User: The surface my binder covers is a mostly helical patch of tyrosines, aliphatic side chains and basic residues, bordered by loops. It belongs to an Fe-S metabolism associated domain-containing protein from Pseudomonadota.

Target: MLDDCSVEKILEIRKYIEALDAISSYEVYRWLISRGKQLNEHSLSEERRVEENRVTQCQADLYVDIEAGEFRAWSNALITAGYATLLADIFNSVSLDECTNITPGTIESLGLADKLSMIRKAGFYQMVTMMQERAFSVVNTNEGR

Starting 66-residue minibinder: NDNPSDEEMEEAALELLDALKKLDKFGHPADVRAMISQGKDFLEFGTYSQVRRAIATIRKWIRENQ

Structure prediction before any mutation:
């Protein structure tokens, strides 16, 4: 079940990126700038931009958390915000129970990061780990843990 | 301007992207490859000043090599 829904979303994003890259790698960057601008419309609130929510392996300022029942992020850099939007789209496409199974390995095995000309992938995968951990935290709290 | 508005930063990012597109058309000798690599790094993570400097460097090179 999880594999069907989240895998479909990841492959949809990858296919779109491949179509843009076939035109030009610069079209992928232009799209990421646009996606990052969209993030600012529903970004993580300032009160949640705290150290425990910071993606420490990202060179830009980047924060992620669950807020109002969905994954949200904020960054001071538009392309970084664009990457965060892609991951938020994936995690927000399924239930929190299903989010606990989305790992860096899931993202890597489906080749999403290979299509993003990302200089430093460590921050991208740290974001995935953090989003997965936040999903675990919410699920465990709801179960009385 | 070390304190750009969100709109200024977006405009600078798009301007750097366009400059990189133009530079890419000149072929890729070592100095062009270095400018493309640094330009992409600043596009992803750079301050406004770094982005503006990269734009100026790329435009100067293009003028000198047209």
């Amino acid at each position: 079940m999880l594999d069907d829904c989240s895998v479909e979303k990841i492959l949809e994003i990858r296919k779109y990126i491949e179509a843009l890259d076939a035109i030009s790698s610069y079209e992928v960057y232009r799209w990421l700038i646009s996606r990052g601008k969209q993030l600012n419309e529903h970004s993580l609130s300032e009160e949640r931009r705290v150290e425990e929510n910071r993606v420490t392996q990202c060179q830009a300022d980047l924060y992620v958390d669950i807020e109002a029942g969905e994954f949200r992020a904020w960054s001071n850099a538009l392309i970084t915000a664009g990457y965060a939007t892609l991951l938020a789209d994936i995690f927000n496409s399924v239930s929190l129970d299903e989010c606990t199974n989305i790992t860096p390995g899931t993202i890597e095995s489906l080749g999403l990061a290979d299509k993003l000309s990302m200089i430093r992938k460590a921050g991208f995968y740290q974001m995935v780990t953090m989003m997965q951990e936040r999903a675990f935290s919410v699920v465990n709290t709801n179960e009385g843990r | 301007n070390d304190n750009p508005s969100d709109e200024e930063m977006e405009e600078a990012a798009l301007e750097l992207l366009d400059a990189l597109k133009k530079l890419d058309k000149f072929g890729h000798p070592a100095d062009v490859r270095a400018m493309i690599s640094q330009g992409k790094d600043f596009l992803e993570f750079g301050t406004y000043s770094q982005v503006r400097r990269a734009i100026a460097t790329i435009r100067k090179w293009i003028r000198e090599n047209q």

How do they meet?

Reply: Binder helix 1 lies along target Tyr26, Tyr29, Arg30, Ile33 and Lys37, while helix 2 reaches Tyr29 and the Gln59 loop. All structures and binding effects here are computed and would take experiments to confirm. Each candidate is made from and compared with the incumbent, the best design so far.

User: What does A13L do?

Reply: Predicted affinity rises, making this the incumbent. In helix 1, Ala13 only grazes target Ile33, whereas leucine rests against target Leu78, probably filling a hydrophobic gap.

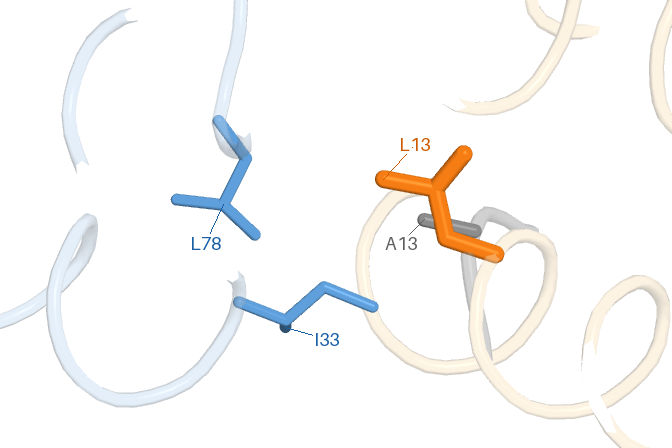
A13L beside target Ile33 and Leu78, with the old side chain gray, the new one orange and target residues blue. Throughout, dashed lines are the polar contacts of just the one model drawn; the text goes by what most predictions agree on, which may be fewer bonds.

User: And F45T, in helix 2?

Reply: It is expected to hurt, so Phe45 stays. Both side chains meet target Gln59, but the ring may cover that loop better.

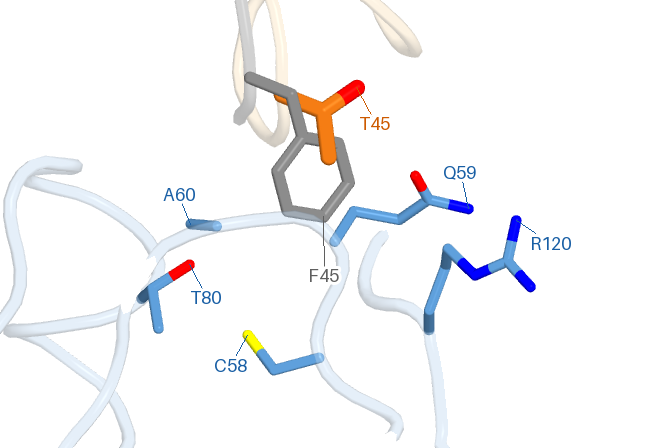
F45T with target Gln59, Ala60 and Arg120.

User: How does L17D/L43F fare?

Reply: Predicted affinity falls sharply. Leu17 in helix 1 lies among target Tyr26, Tyr29 and Arg30; aspartate instead hydrogen-bonds to target Ser25, and the binder shifts. In helix 2, Phe43 adds target Ile79 and Met118 to the existing Tyr29 contact. Placing a charge at a nonpolar site is a plausible cause, though the mutations are not separated.

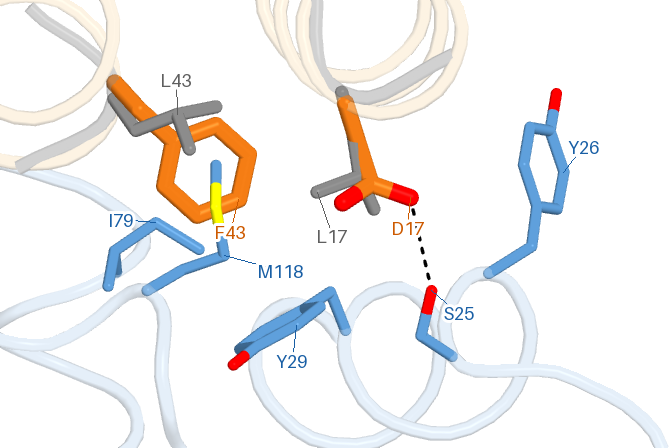
L17D/L43F near target Ser25, Tyr29 and Met118, with the old binder overlaid on the new pose.

User: What about L14M/E44D?

Reply: The predicted effect is negative. Met14 in helix 1 keeps target Ile33 and adds Arg30, while Asp44 in helix 2 trades target Ile79 for a salt bridge with Arg120. Packing lost elsewhere, against target Leu78 and Tyr29, may outweigh those gains.

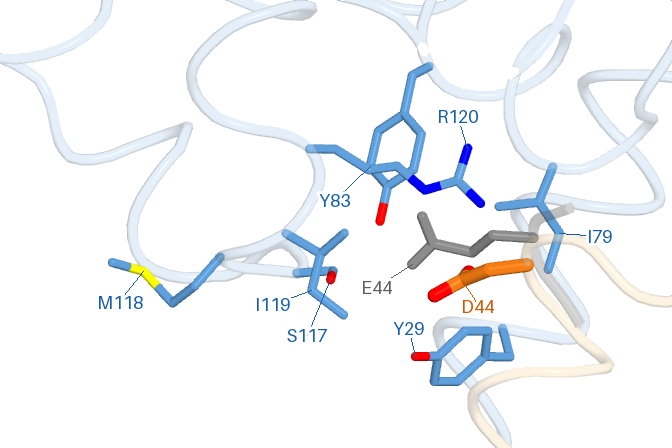
E44D with target Ile79 and Arg120.

User: What happens with E10A/L17V?

Reply: The pair is expected to help, and both mutations carry forward. In helix 1, Ala10 still touches target Lys37 but gives up glutamate's salt bridge and Leu78 contact. Val17 keeps target Tyr26 and Arg30 but leaves Tyr29. Neighbours appear to compensate: binder Asp6 hydrogen-bonds to target Asn40, binder Glu7 pairs with Lys37, and binder Met9 meets Leu78.

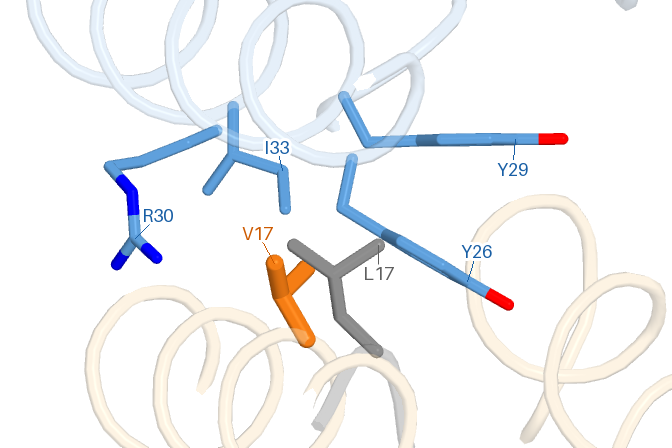
L17V among target Tyr26, Tyr29, Arg30 and Ile33.

User: And V17I/F45N?

Reply: Predicted affinity falls. Ile17 regains target Tyr29, while Asn45 replaces ring packing against target Gln59 with a hydrogen bond. A cost from losing the ring would fit F45T, but isoleucine may contribute.

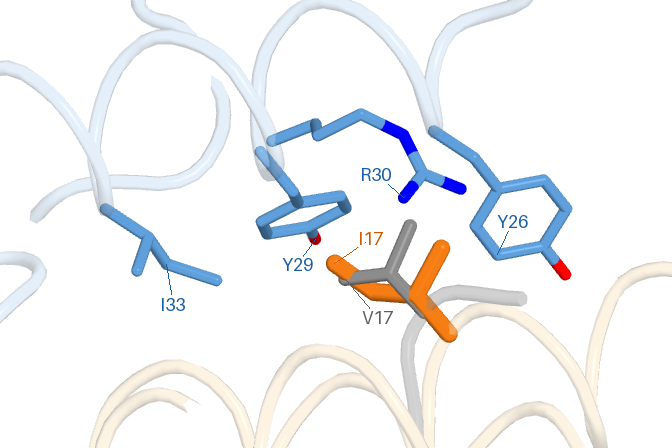
V17I with target Tyr26, Tyr29 and Arg30.

User: What follows from K21R/E44N?

Reply: Predicted affinity holds about level, so the incumbent stays. Like lysine, Arg21 in helix 1 touches target Tyr26 and pairs with Glu27 while sitting near the positive Arg30. Residue 44 only skims the target in either form.

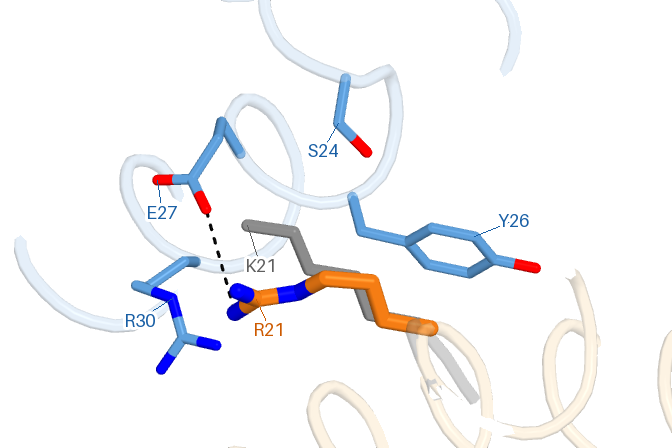
K21R with target Tyr26, Glu27 and Arg30.

User: How about M9L/L13K?

Reply: The predicted effect is strongly negative. Binder Met9 and Leu13 cover target Leu78, with Leu13 also against Ile33, and their replacements hardly reach either. Lysine probably suits this hydrophobic patch poorly, although Leu9 may share the cost.

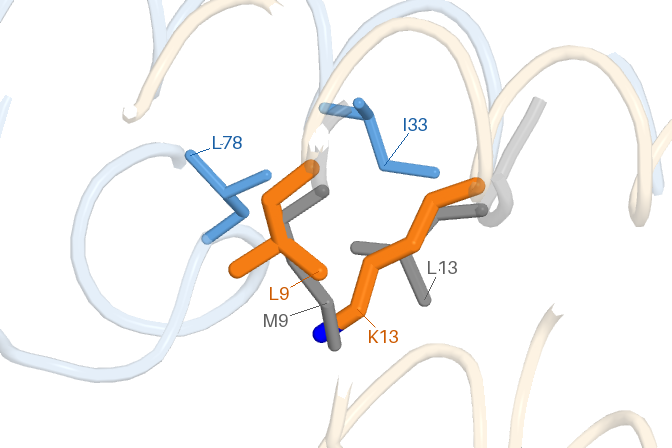
M9L/L13K beside target Ile33 and Leu78.

User: What does D6Y/L14K give?

Reply: Little change is predicted. Early in helix 1, Tyr6 swaps the hydrogen bond to target Asn40 for packing against Asn40 and Leu78, plus hydrogen bonds to Trp74 and the Ser75 backbone. Lys14 keeps target Ile33 and bonds to Ser34, but leaves Arg30 and approaches the like-charged Lys37. Gains and costs may cancel.

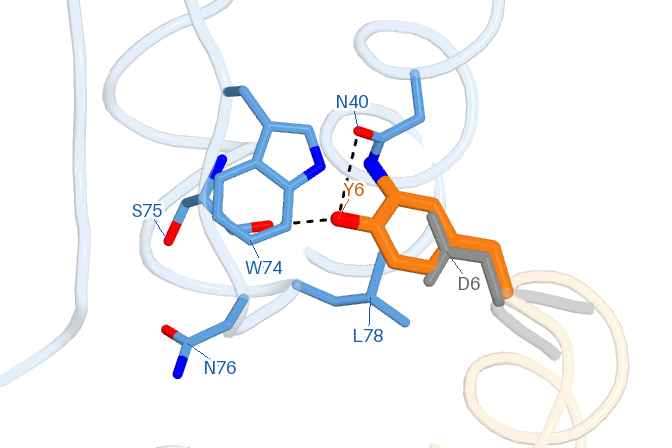
D6Y with target Asn40, Trp74, Ser75 and Leu78.

User: And P4A/D6I?

Reply: The predicted effect is roughly neutral. Binder residue 4 sits in a loop, with no lasting target contact either way. Ile6 leans on target Asn40 where aspartate makes a hydrogen bond, apparently an even exchange.

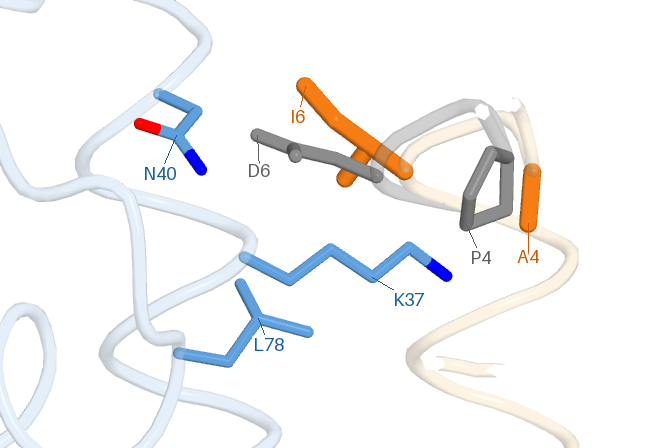
P4A/D6I with target Lys37, Asn40 and Leu78.

User: Where does V17D/F45T land?

Reply: It is expected to hurt badly. Asp17 abandons valine's partners, target Tyr26 and Arg30, for Tyr29 and Met118, and the binder moves. Thr45 keeps target Gln59 and adds Ala60. F45T is unfavourable alone, but both Asp17 candidates shift the pose, suggesting that a carboxylate fits poorly here.

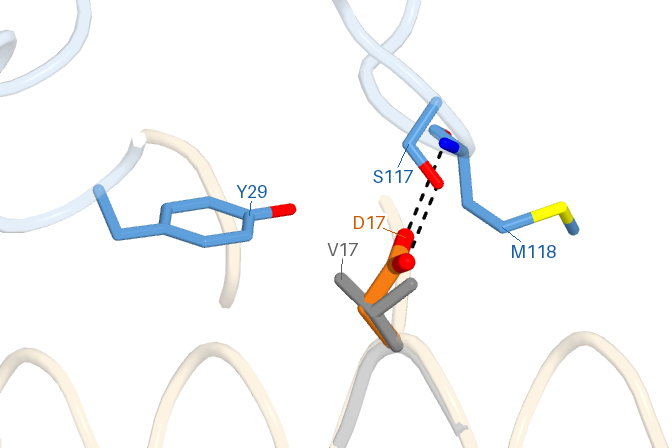
V17D near target Tyr29 and Met118, with the old binder overlaid on the new pose.

User: What about I36V, in helix 2?

Reply: Predicted affinity is essentially unchanged. Either side chain merely brushes target Tyr26, so the missing methyl group probably matters little.

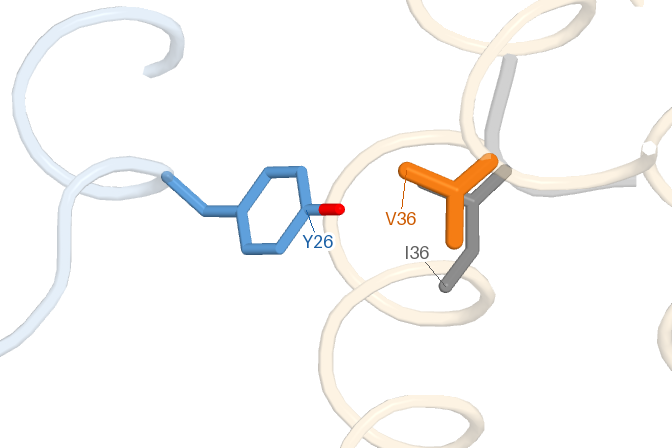
I36V beside target Tyr26.

User: How does L13W/E44F compare?

Reply: Predicted affinity falls. Trp13 retains target Ile33 and Leu78 and adds Ala77. Phe44 reaches target Tyr29, Ile79, Tyr83 and Met118, where glutamate makes little contact. Binder Lys21 loses its salt bridge to target Glu27, but the contacts do not clearly explain the decline.

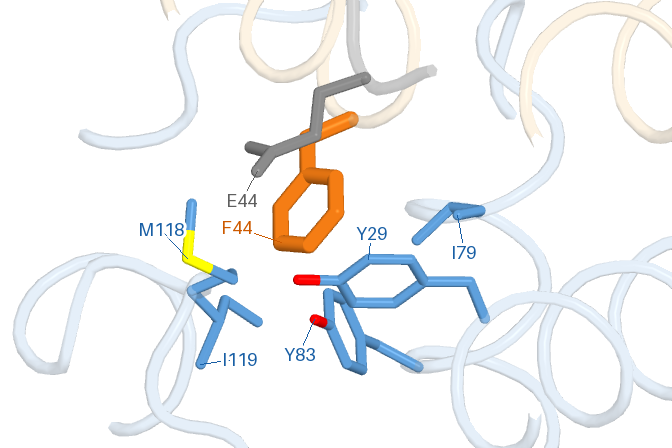
E44F among target Tyr29, Ile79, Tyr83 and Met118.

User: And A10W/E44A?

Reply: It is expected neither to help nor to hurt. Trp10 extends beyond target Lys37 to Ile33 and Leu78, while residue 44 stays peripheral. Binder Asp6 and Met9 lose their contacts, perhaps offsetting the added packing.

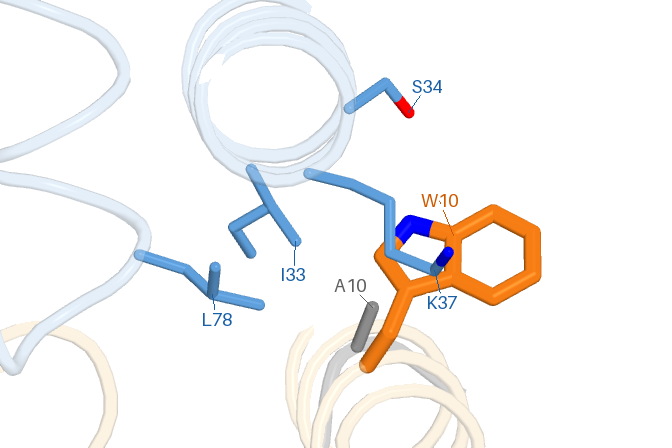
A10W with target Ile33, Lys37 and Leu78.

User: What does D6W/D24T do?

Reply: Predicted affinity stays about the same. Trp6 replaces the hydrogen bond to target Asn40 with broad packing that includes Gly36, Asn40 and Leu78. Farther along helix 1, Thr24 still touches target Tyr26 but loses aspartate's hydrogen bond to it. The effects may balance, or both may be small.

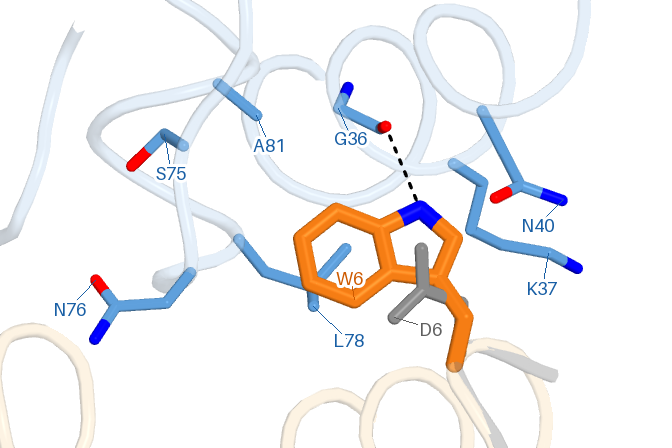
D6W with target Gly36, Lys37, Asn40 and Leu78.

User: How about L20P?

Reply: The predicted effect is negative. Leu20 rests on target Tyr26, whereas proline only grazes Met118 in a shifted pose, and salt bridges to target Arg30 and Lys37 disappear. Lacking a backbone amide hydrogen, proline probably distorts helix 1.

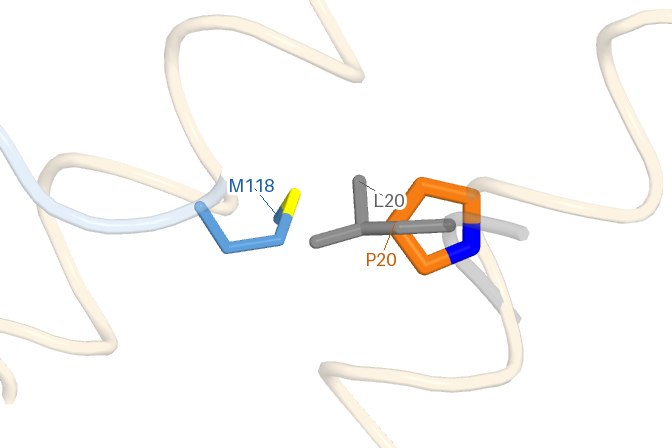
L20P near target Met118, with the old binder overlaid on the new pose.

User: And E8D/F45D?

Reply: This candidate is expected to hurt. Residue 8 in helix 1 has no stable target partner in either form. Asp45 hydrogen-bonds to target Gln59 and pairs with Arg120, yet these polar links seem not to replace the ring's packing.

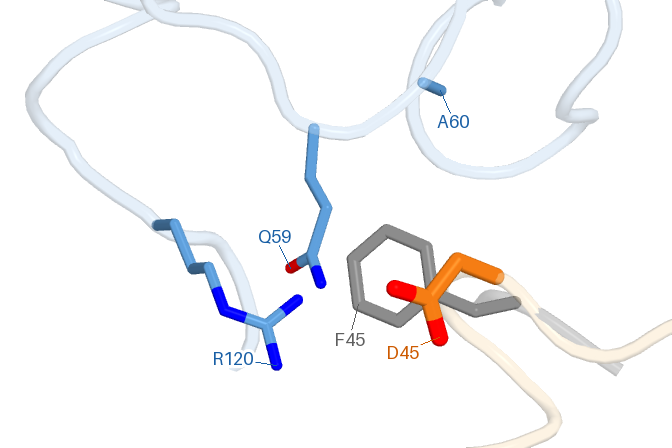
F45D with target Gln59, Ala60 and Arg120.

User: What happens with D6I/K21E?

Reply: Predicted affinity rises, and this becomes the incumbent. Ile6 exchanges a hydrogen bond for packing at target Asn40. Glu21 keeps target Tyr26 and gives up Glu27, but bonds to Ser24 and turns a like-charge encounter with Arg30 into a salt bridge. Since P4A/D6I is neutral, the charge reversal is the likelier cause, though it is never tested alone.

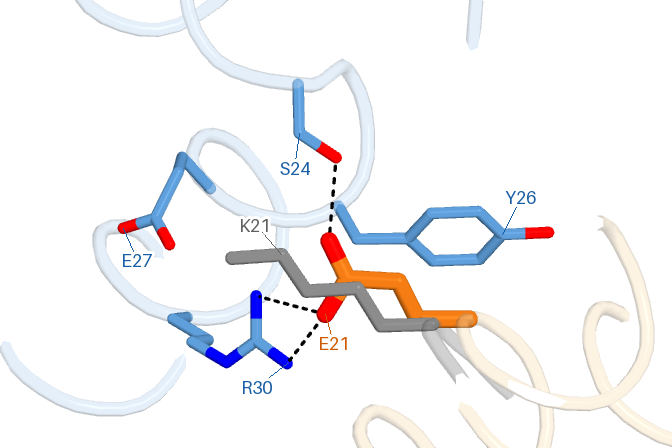
K21E with target Ser24, Tyr26, Glu27 and Arg30.

User: Which design ranks highest overall?

Reply: The one carrying D6I/E10A/A13L/L17V/K21E, with a confidently modelled interface and predicted binding far better than the start's.

Its sequence: NDNPSIEEMAEALLELVDALEKLDKFGHPADVRAMISQGKDFLEFGTYSQVRRAIATIRKWIRENQ

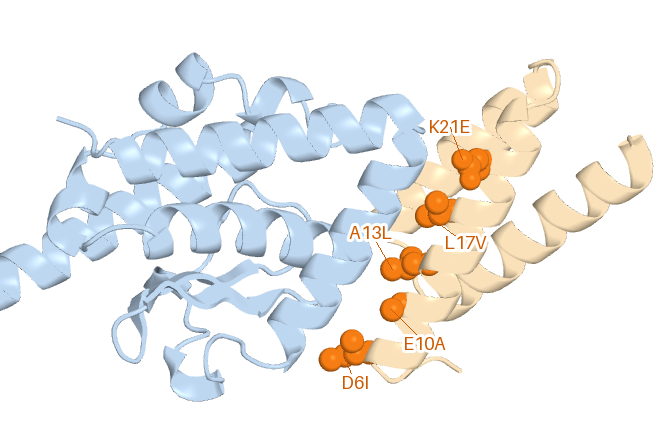
The final complex, with the target pale blue, the binder pale orange and side chains that differ from the start as orange spheres.

User: So what does this target want from a binder?

Reply: The predictions favor a nonpolar face on helix 1, edged with acids. Binder Met9, Leu13 and Leu14 cover the target's Ile33 and Leu78 patch, with leucine at 13 the only gain shown in isolation. A compact hydrophobic residue at 17 sits among target Tyr26, Tyr29 and Arg30, with binder Leu20 also against Tyr26. Binder Glu7 pairs with target Lys37, and binder Asp18 and Glu21 with target Arg30. On helix 2, Leu43 meets target Tyr29, and phenylalanine at 45 is preferred against the Gln59 loop.

Binder position 6 appears tolerant, and extra aromatic bulk at 6, 10, 13 or 44 brings no predicted gain in the combinations tried. The predictions argue against proline at 20 and small polar residues at 45 and, from paired mutations, against aspartate at 17 and lysine at 13.